A tryptophan on a long helix lay at the heart of this site on the target, an EcoEI R protein C-terminal domain-containing protein. Aromatic and aliphatic side chains surrounded it, while arginines and further hydrophobic residues lined the other faces of that helix. A 63-residue minibinder was varied against this surface by successive substitutions. All structures and binding effects were computed with a model, not measured.

Target sequence: MTNENPSSLPNPTENRDNNLVLGQLTSGQLWMVNSRRRNGLIIYKQFYAEFAGPGAAVGSFFDVDSNQVLPVGELSLISPEDQEERQKAYLIRRQWIRLTHQLTDNPIPSQRAQMILNQFDNYFGANTVAKIPDEAFALMVGVLPQTVSLLRQGMSIAV

Starting binder: MLSLKEALRRRERLLSRLAFEAANEGGSDVSEEDFEEYDRALDRRDDSFGSNPFEYVLYYARR

Modelled complex:
Amino acid sequence: MTNENPSSLPNPTENRDNNLVLGQLTSGQLWMVNSRRRNGLIIYKQFYAEFAGPGAAVGSFFDVDSNQVLPVGELSLISPEDQEERQKAYLIRRQWIRLTHQLTDNPIPSQRAQMILNQFDNYFGANTVAKIPDEAFALMVGVLPQTVSLLRQGMSIAV
Amino acid sequence: MLSLKEALRRRERLLSRLAFEAANEGGSDVSEEDFEEYDRALDRRDDSFGSNPFEYVLYYARR
């Protein structure tokens, strides 16, 4: 009777939840991000990343090639109920992709990085954004992670 | 090698086609020309993107 467990051993419930979300995303099923929550999913592709915000379609055949996912906020994935909801979810996912595509029209990397950081901070708040790695933002707008890191240092100092 | 901008454009076009196909479920004979017109209509920018990009998408997601 000497099996002592440390009382605060990490429970990887959050890691298990992320693995379940990746499984949902790559299962071939179509999902949508619940439009009634401040939530989203950062989806890592081969050399870049996408953000799927509220209402966005995720999964199906077009996300089976995803390498990793990062839930943002309290992620909720639901099934679209009919053809109209599927059509809308596809268009909303396209609009979230256009948001970052539009940022890539700015040729200055630090400006792209600052813009996406501001957009995420304004919507999700500083505590949620602090959990998002520099690499995620860098992959979304095509900058070096160091560019993001330097800007966040300035943001964390401004109080 | 595929640039970030080209990858994103291809993703947008794919999602436009999926939306077009969902709208036409029921076996209608839909030409490539009709899709190209639909896709061009989706490519037009809305002025609200420039001012409030998250808010614009959120507005339509919640309707």

The binder's first helix ran past target Y48, F62, Y90 and I97. Its second helix offered acidic residues to target R94 and R98, and its third settled against the tryptophan, W96.

The first step was D39->Q in the binder's second helix, where the aspartate formed a salt bridge with target R94. The variant scored level with the start, which remained the running best. The glutamine rested on target L91 instead, and several contacts rearranged around it, so the salt bridge was apparently either dispensable or compensated.

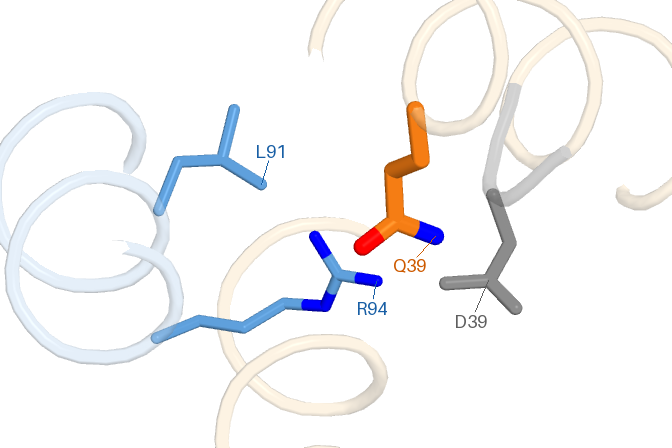
D39->Q near target L91 and R94, with the old binder laid onto the new pose, the old side chain gray, the new one orange and target residues blue. Here and below, any dashes link polar atoms that lie close in one sampled model; the discussion ignores those that don't recur across predictions.

N52->V changed a binder residue in the loop before the third helix that had no lasting contact with the target. Predicted affinity was higher, and the variant became the running best. The valine found no steady partner either, although the backbone of binder F54 gained a hydrogen bond to target Q119 and binder L2 left target F47. A branched side chain may have restricted the loop and helped seat the next helix, but direct contacts did not explain the gain.

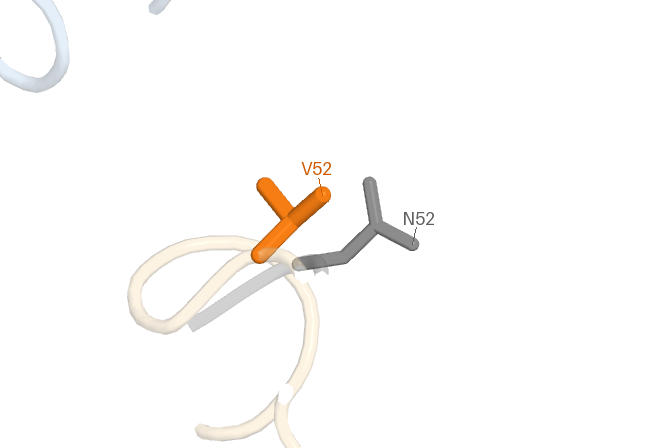
N52->V, with no target residue near enough to be drawn.

At the end of the binder's first helix, A22->V replaced an alanine that lay against target Q87 and Y90 and hydrogen-bonded through its backbone to Q83. By the model, binding was about as likely as before, and alanine stayed. Valine preserved those contacts and added packing against Q83, which suggested there was room here but little reward for filling it.

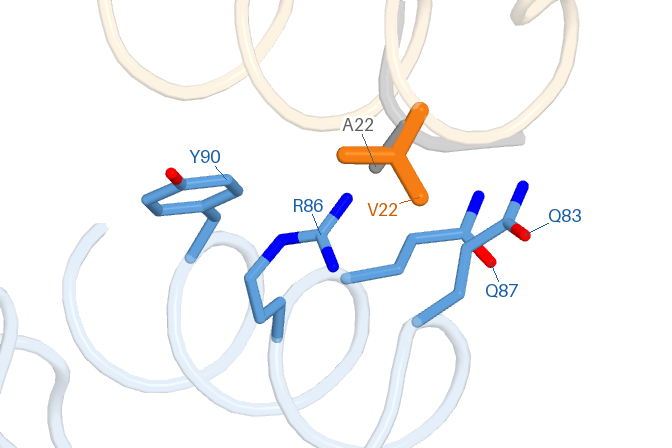
A22->V beside target Q83, R86, Q87 and Y90.

R62->E reversed a charge at the end of the binder's third helix, where the arginine only grazed target K88. Predicted affinity hardly moved, and the substitution was dropped. The glutamate merely brushed target S35, so the position was probably too peripheral for its charge to matter.

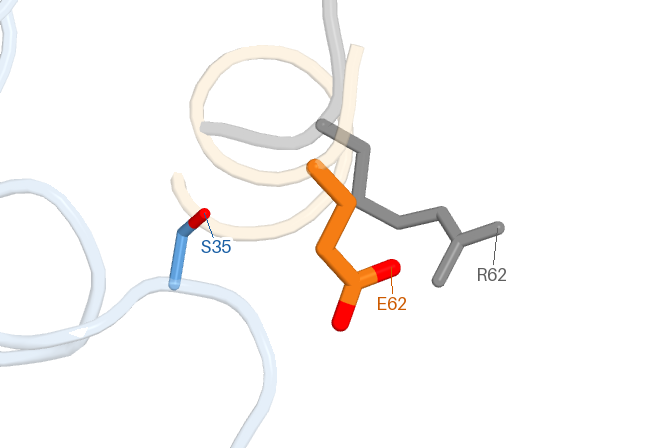
R62->E near target S35.

Next came P53->S, at a binder loop proline that rested on target L99 and Q119. This design scored above the running best and replaced it, carrying both V52 and S53 forward. Serine made only glancing contact with the same residues, but binder V52 now reached target L99, while binder D46 lost a hydrogen bond to target Q95. Removing the proline ring plausibly freed the backbone to bring the neighbouring valine onto the target.

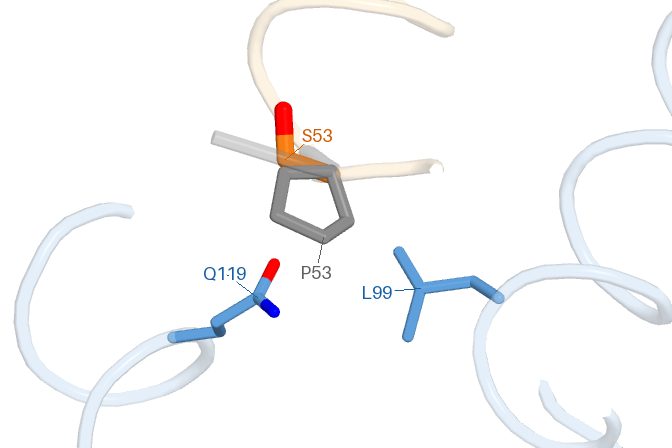
P53->S beside target L99 and Q119.

E21->D shortened an acidic side chain in the binder's first helix that had no regular partner on the target. The result scored about the same and was not kept. Aspartate found no partner either, and with the charge preserved, the target presumably saw little difference.

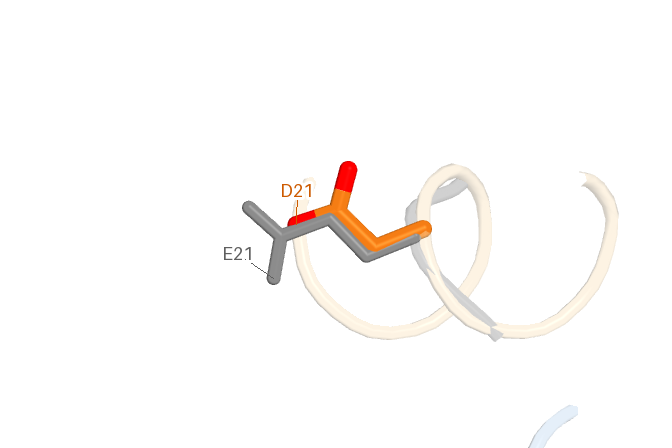
E21->D, with no target residue within drawing range.

In the binder's third helix, L58->I altered a leucine nestled against target P54, W96 and Y123. The model made this variant less likely to bind, so leucine was retained. Isoleucine touched the same residues, and binder R62 gained contact with target S35, so no lost partner accounted for the drop. Branching close to the backbone may have suited the helix or the aromatic surface less well.

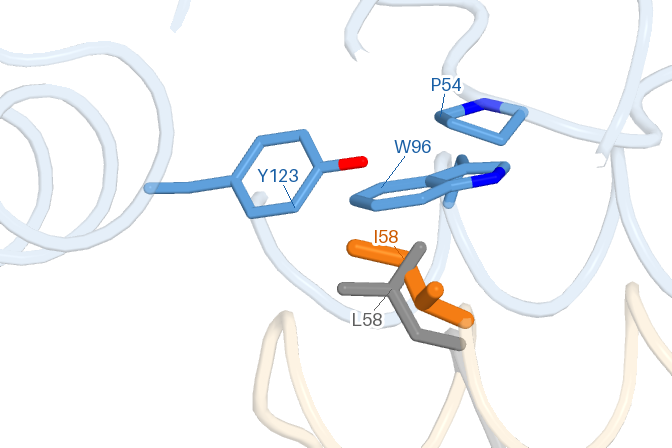
L58->I against target P54, W96 and Y123.

V57->I enlarged the adjacent binder residue, which sat on target Q95 and W96. Predicted affinity was essentially unchanged, and valine stayed. Isoleucine had the same partners, so its extra carbon seemed to add little. Elsewhere, the hydrogen bond from binder D46 to target Q95 returned, while that from binder F54 to target Q119 disappeared.

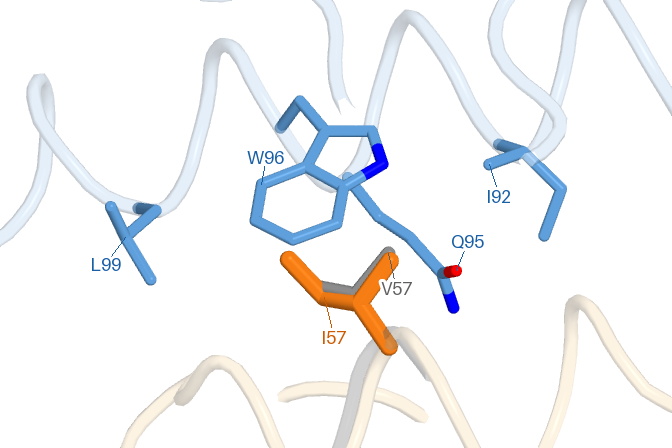
V57->I among target I92, Q95, W96 and L99.

L15->F put a ring midway along the binder's first helix, where leucine contacted target F62, Y90, R93 and R94. It scored on a par with the running best and was set aside. Phenylalanine held those contacts and also reached target I97. This patch of rings and long arginine side chains appeared to accept either hydrophobic shape.

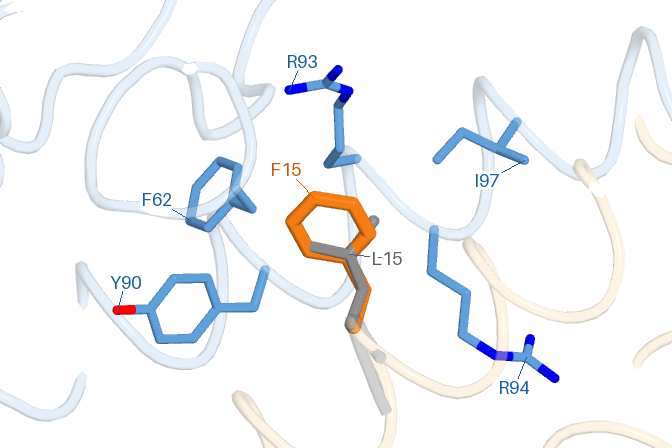
L15->F among target F62, Y90, R93, R94 and I97.

D39->N revisited the binder's second helix, where the aspartate by now only skimmed target R94. The variant was no more or less likely to bind, by the model, and was not adopted. Asparagine skimmed R94 in the same way. Taken with the glutamine result, this implied that position 39 did not need a negative charge.

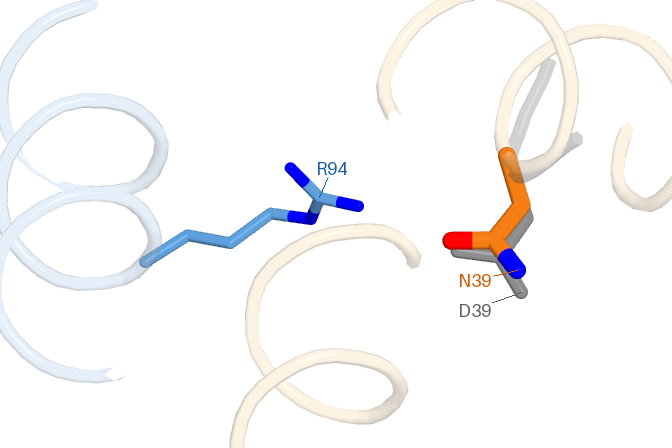
D39->N near target R94.

L8->E placed a carboxylate in the binder's first helix, where leucine lay among target Y48, I97 and H101. Predicted affinity was far lower, and the substitution was rejected. Of those partners the glutamate kept only H101, and it sat close to the like charge of target D105. The pose shifted, with binder L4 leaving target Y48 and V141 and binder K5 losing its salt bridge to D105. Lost hydrophobic packing, compounded by repulsion, probably dislodged this end of the helix.

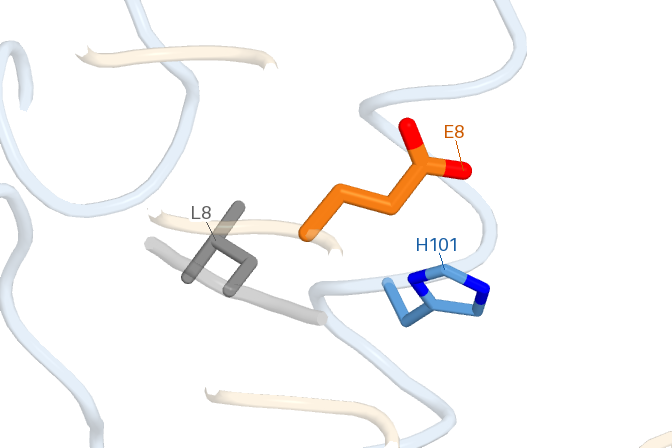
L8->E near target H101, with the old binder laid onto the new pose.

With A22->T, the run returned to the binder alanine beside target Q83, Q87 and Y90. The two designs scored alike, and the running best stood. Threonine kept the backbone hydrogen bond and leaned on Q83 and Q87 but no longer on Y90, apparently an even trade at the rim of the site.

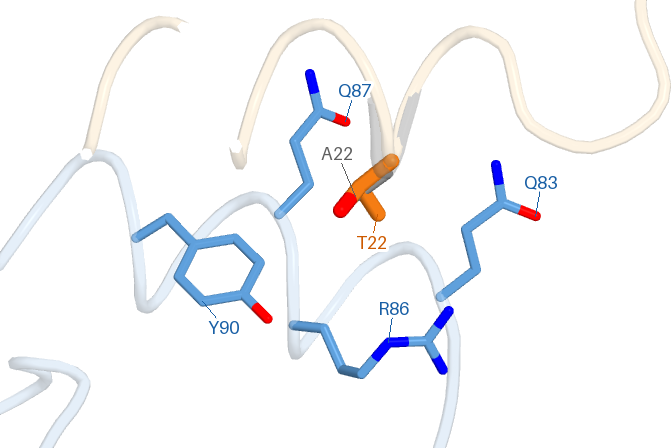
A22->T beside target Q83, R86, Q87 and Y90.

V52->L lengthened the binder's loop valine, which now lay across target R98, L99 and Q102, with a backbone hydrogen bond to Q102. Predicted affinity held steady, so valine was kept. Leucine maintained all of this and extended to target Q95, while polar contacts from the second helix reshuffled. Either aliphatic side chain seemed sufficient to cover the patch.

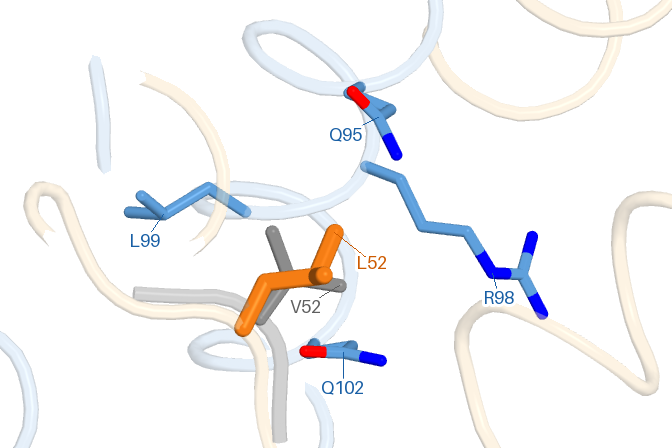
V52->L against target Q95, R98, L99 and Q102.

R11->Q removed a charge from the binder's first helix. The arginine formed salt bridges with target E50 and D63, hydrogen-bonded to the F62 backbone and touched I97, while lying near the positive K45 and R93. By the model, the likelihood of binding was much the same, and arginine stayed. Glutamine contacted only E50, through packing and a hydrogen bond. Relief from repulsion may have offset the lost salt bridges in this patch of mixed charge.

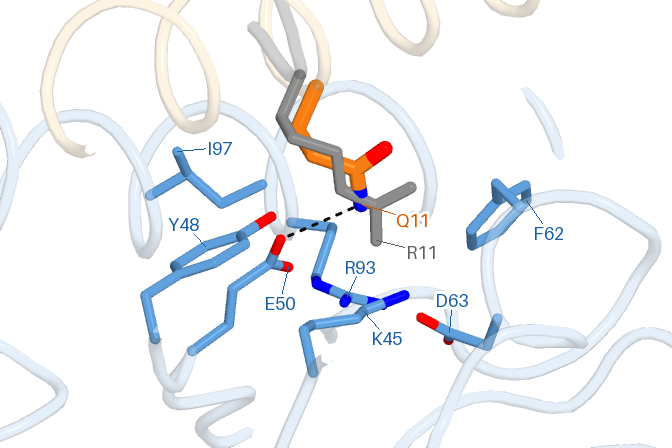
R11->Q among target K45, Y48, E50, F62, D63, R93 and I97.

Farther along that binder helix, A19->Y replaced an alanine whose methyl group met target L91. The variant scored far below the running best and was discarded. Tyrosine touched target Q87 as well as L91, but hydrogen bonds were lost between binder Y38 and target Q87 and between binder F54 and target Q119. The ring was probably too bulky for the space and disturbed the seating of the other helices.

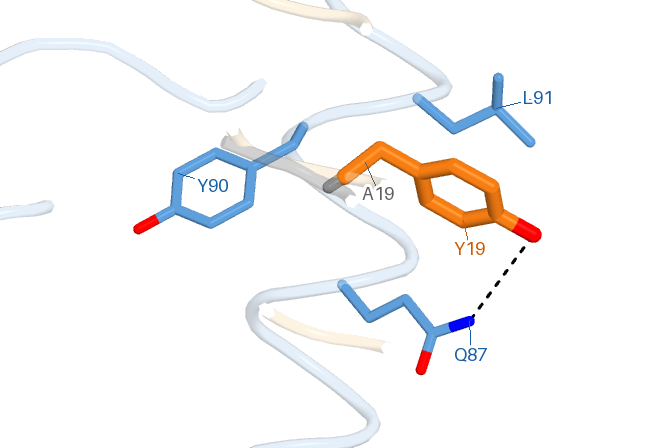
A19->Y beside target Q87, Y90 and L91.

E25->G stripped the side chain from a binder loop residue that touched target Q83 and paired with R86. There was no appreciable change in predicted affinity, and the glutamate remained. Glycine made no lasting contact, and binder A22 lost its backbone hydrogen bond to Q83. These interactions at the edge were likely exposed to water and worth little.

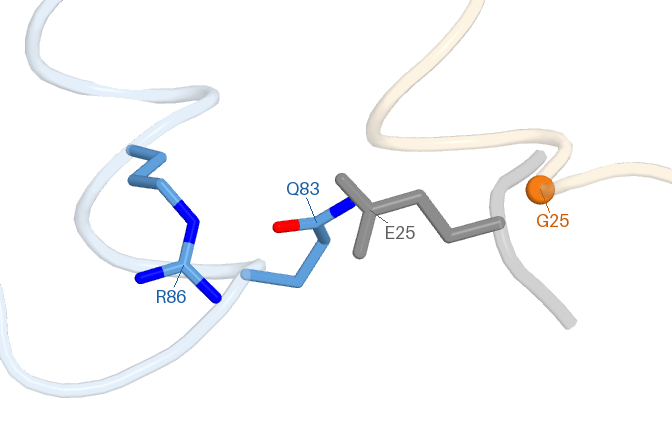
E25->G near target Q83 and R86.

A22->S added a hydroxyl to the binder alanine next to target Q83, Q87 and Y90. It scored about even with the running best and was not carried forward. Serine retained the alanine's contacts and added hydrogen bonds to the side chain and backbone of Q83, which perhaps only replaced bonds otherwise made with water.

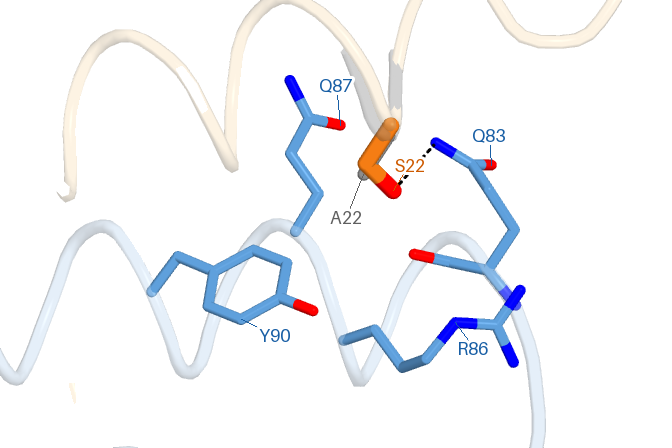
A22->S beside target Q83, R86, Q87 and Y90.

L8->D exchanged the binder leucine among target Y48, I97 and H101 for a short acidic residue. The model found binding far less likely, and leucine was kept. Aspartate still touched I97 and H101 but lost Y48 and lay near the negative target E50, while binder R9 and E12 stopped packing against H101. As with glutamate, the likely cause was a charge placed on a largely hydrophobic patch flanked by acidic residues.

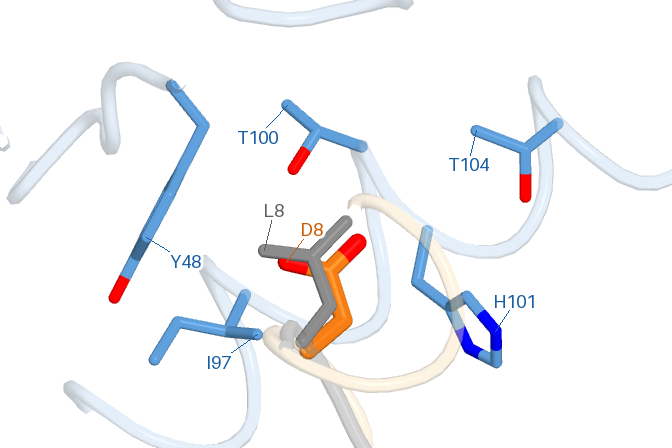
L8->D among target Y48, I97, T100, H101 and T104.

The best design overall carried N52->V + P53->S. It scored far above the start, and its interface was predicted with confidence.

Final binder: MLSLKEALRRRERLLSRLAFEAANEGGSDVSEEDFEEYDRALDRRDDSFGSVSFEYVLYYARR

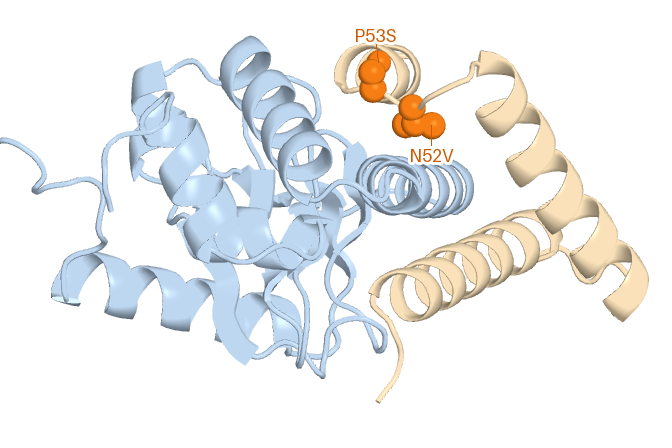
The whole final complex, with the target pale blue, the binder pale orange and the side chains of V52 and S53 as orange spheres.

Taken together, the predictions favored a binder that covered two hydrophobic surfaces. Binder L4, L8, L14, L15 and L18 lined the one containing target Y48, F61, F62, Y90 and I97, while binder F54, V57 and L58 gathered around target W96. Between them, binder E12, D43, D46 and D47 paired with target R94 or R98, although those acidic residues, like F54, were never varied.

The gains came from the binder's loop near target L99, where the model favored valine or leucine at position 52 and serine over proline at 53. It also favored leucine at 8 and 58 and the small alanine at 19, and accepted either hydrophobic residue tried at 15 and 57. Binder positions 11, 21, 22, 25, 39 and 62 tolerated their substitutions without benefit. The choices to avoid, by these predictions, were an acidic side chain at 8, a bulky ring at 19 and, less severely, isoleucine at 58.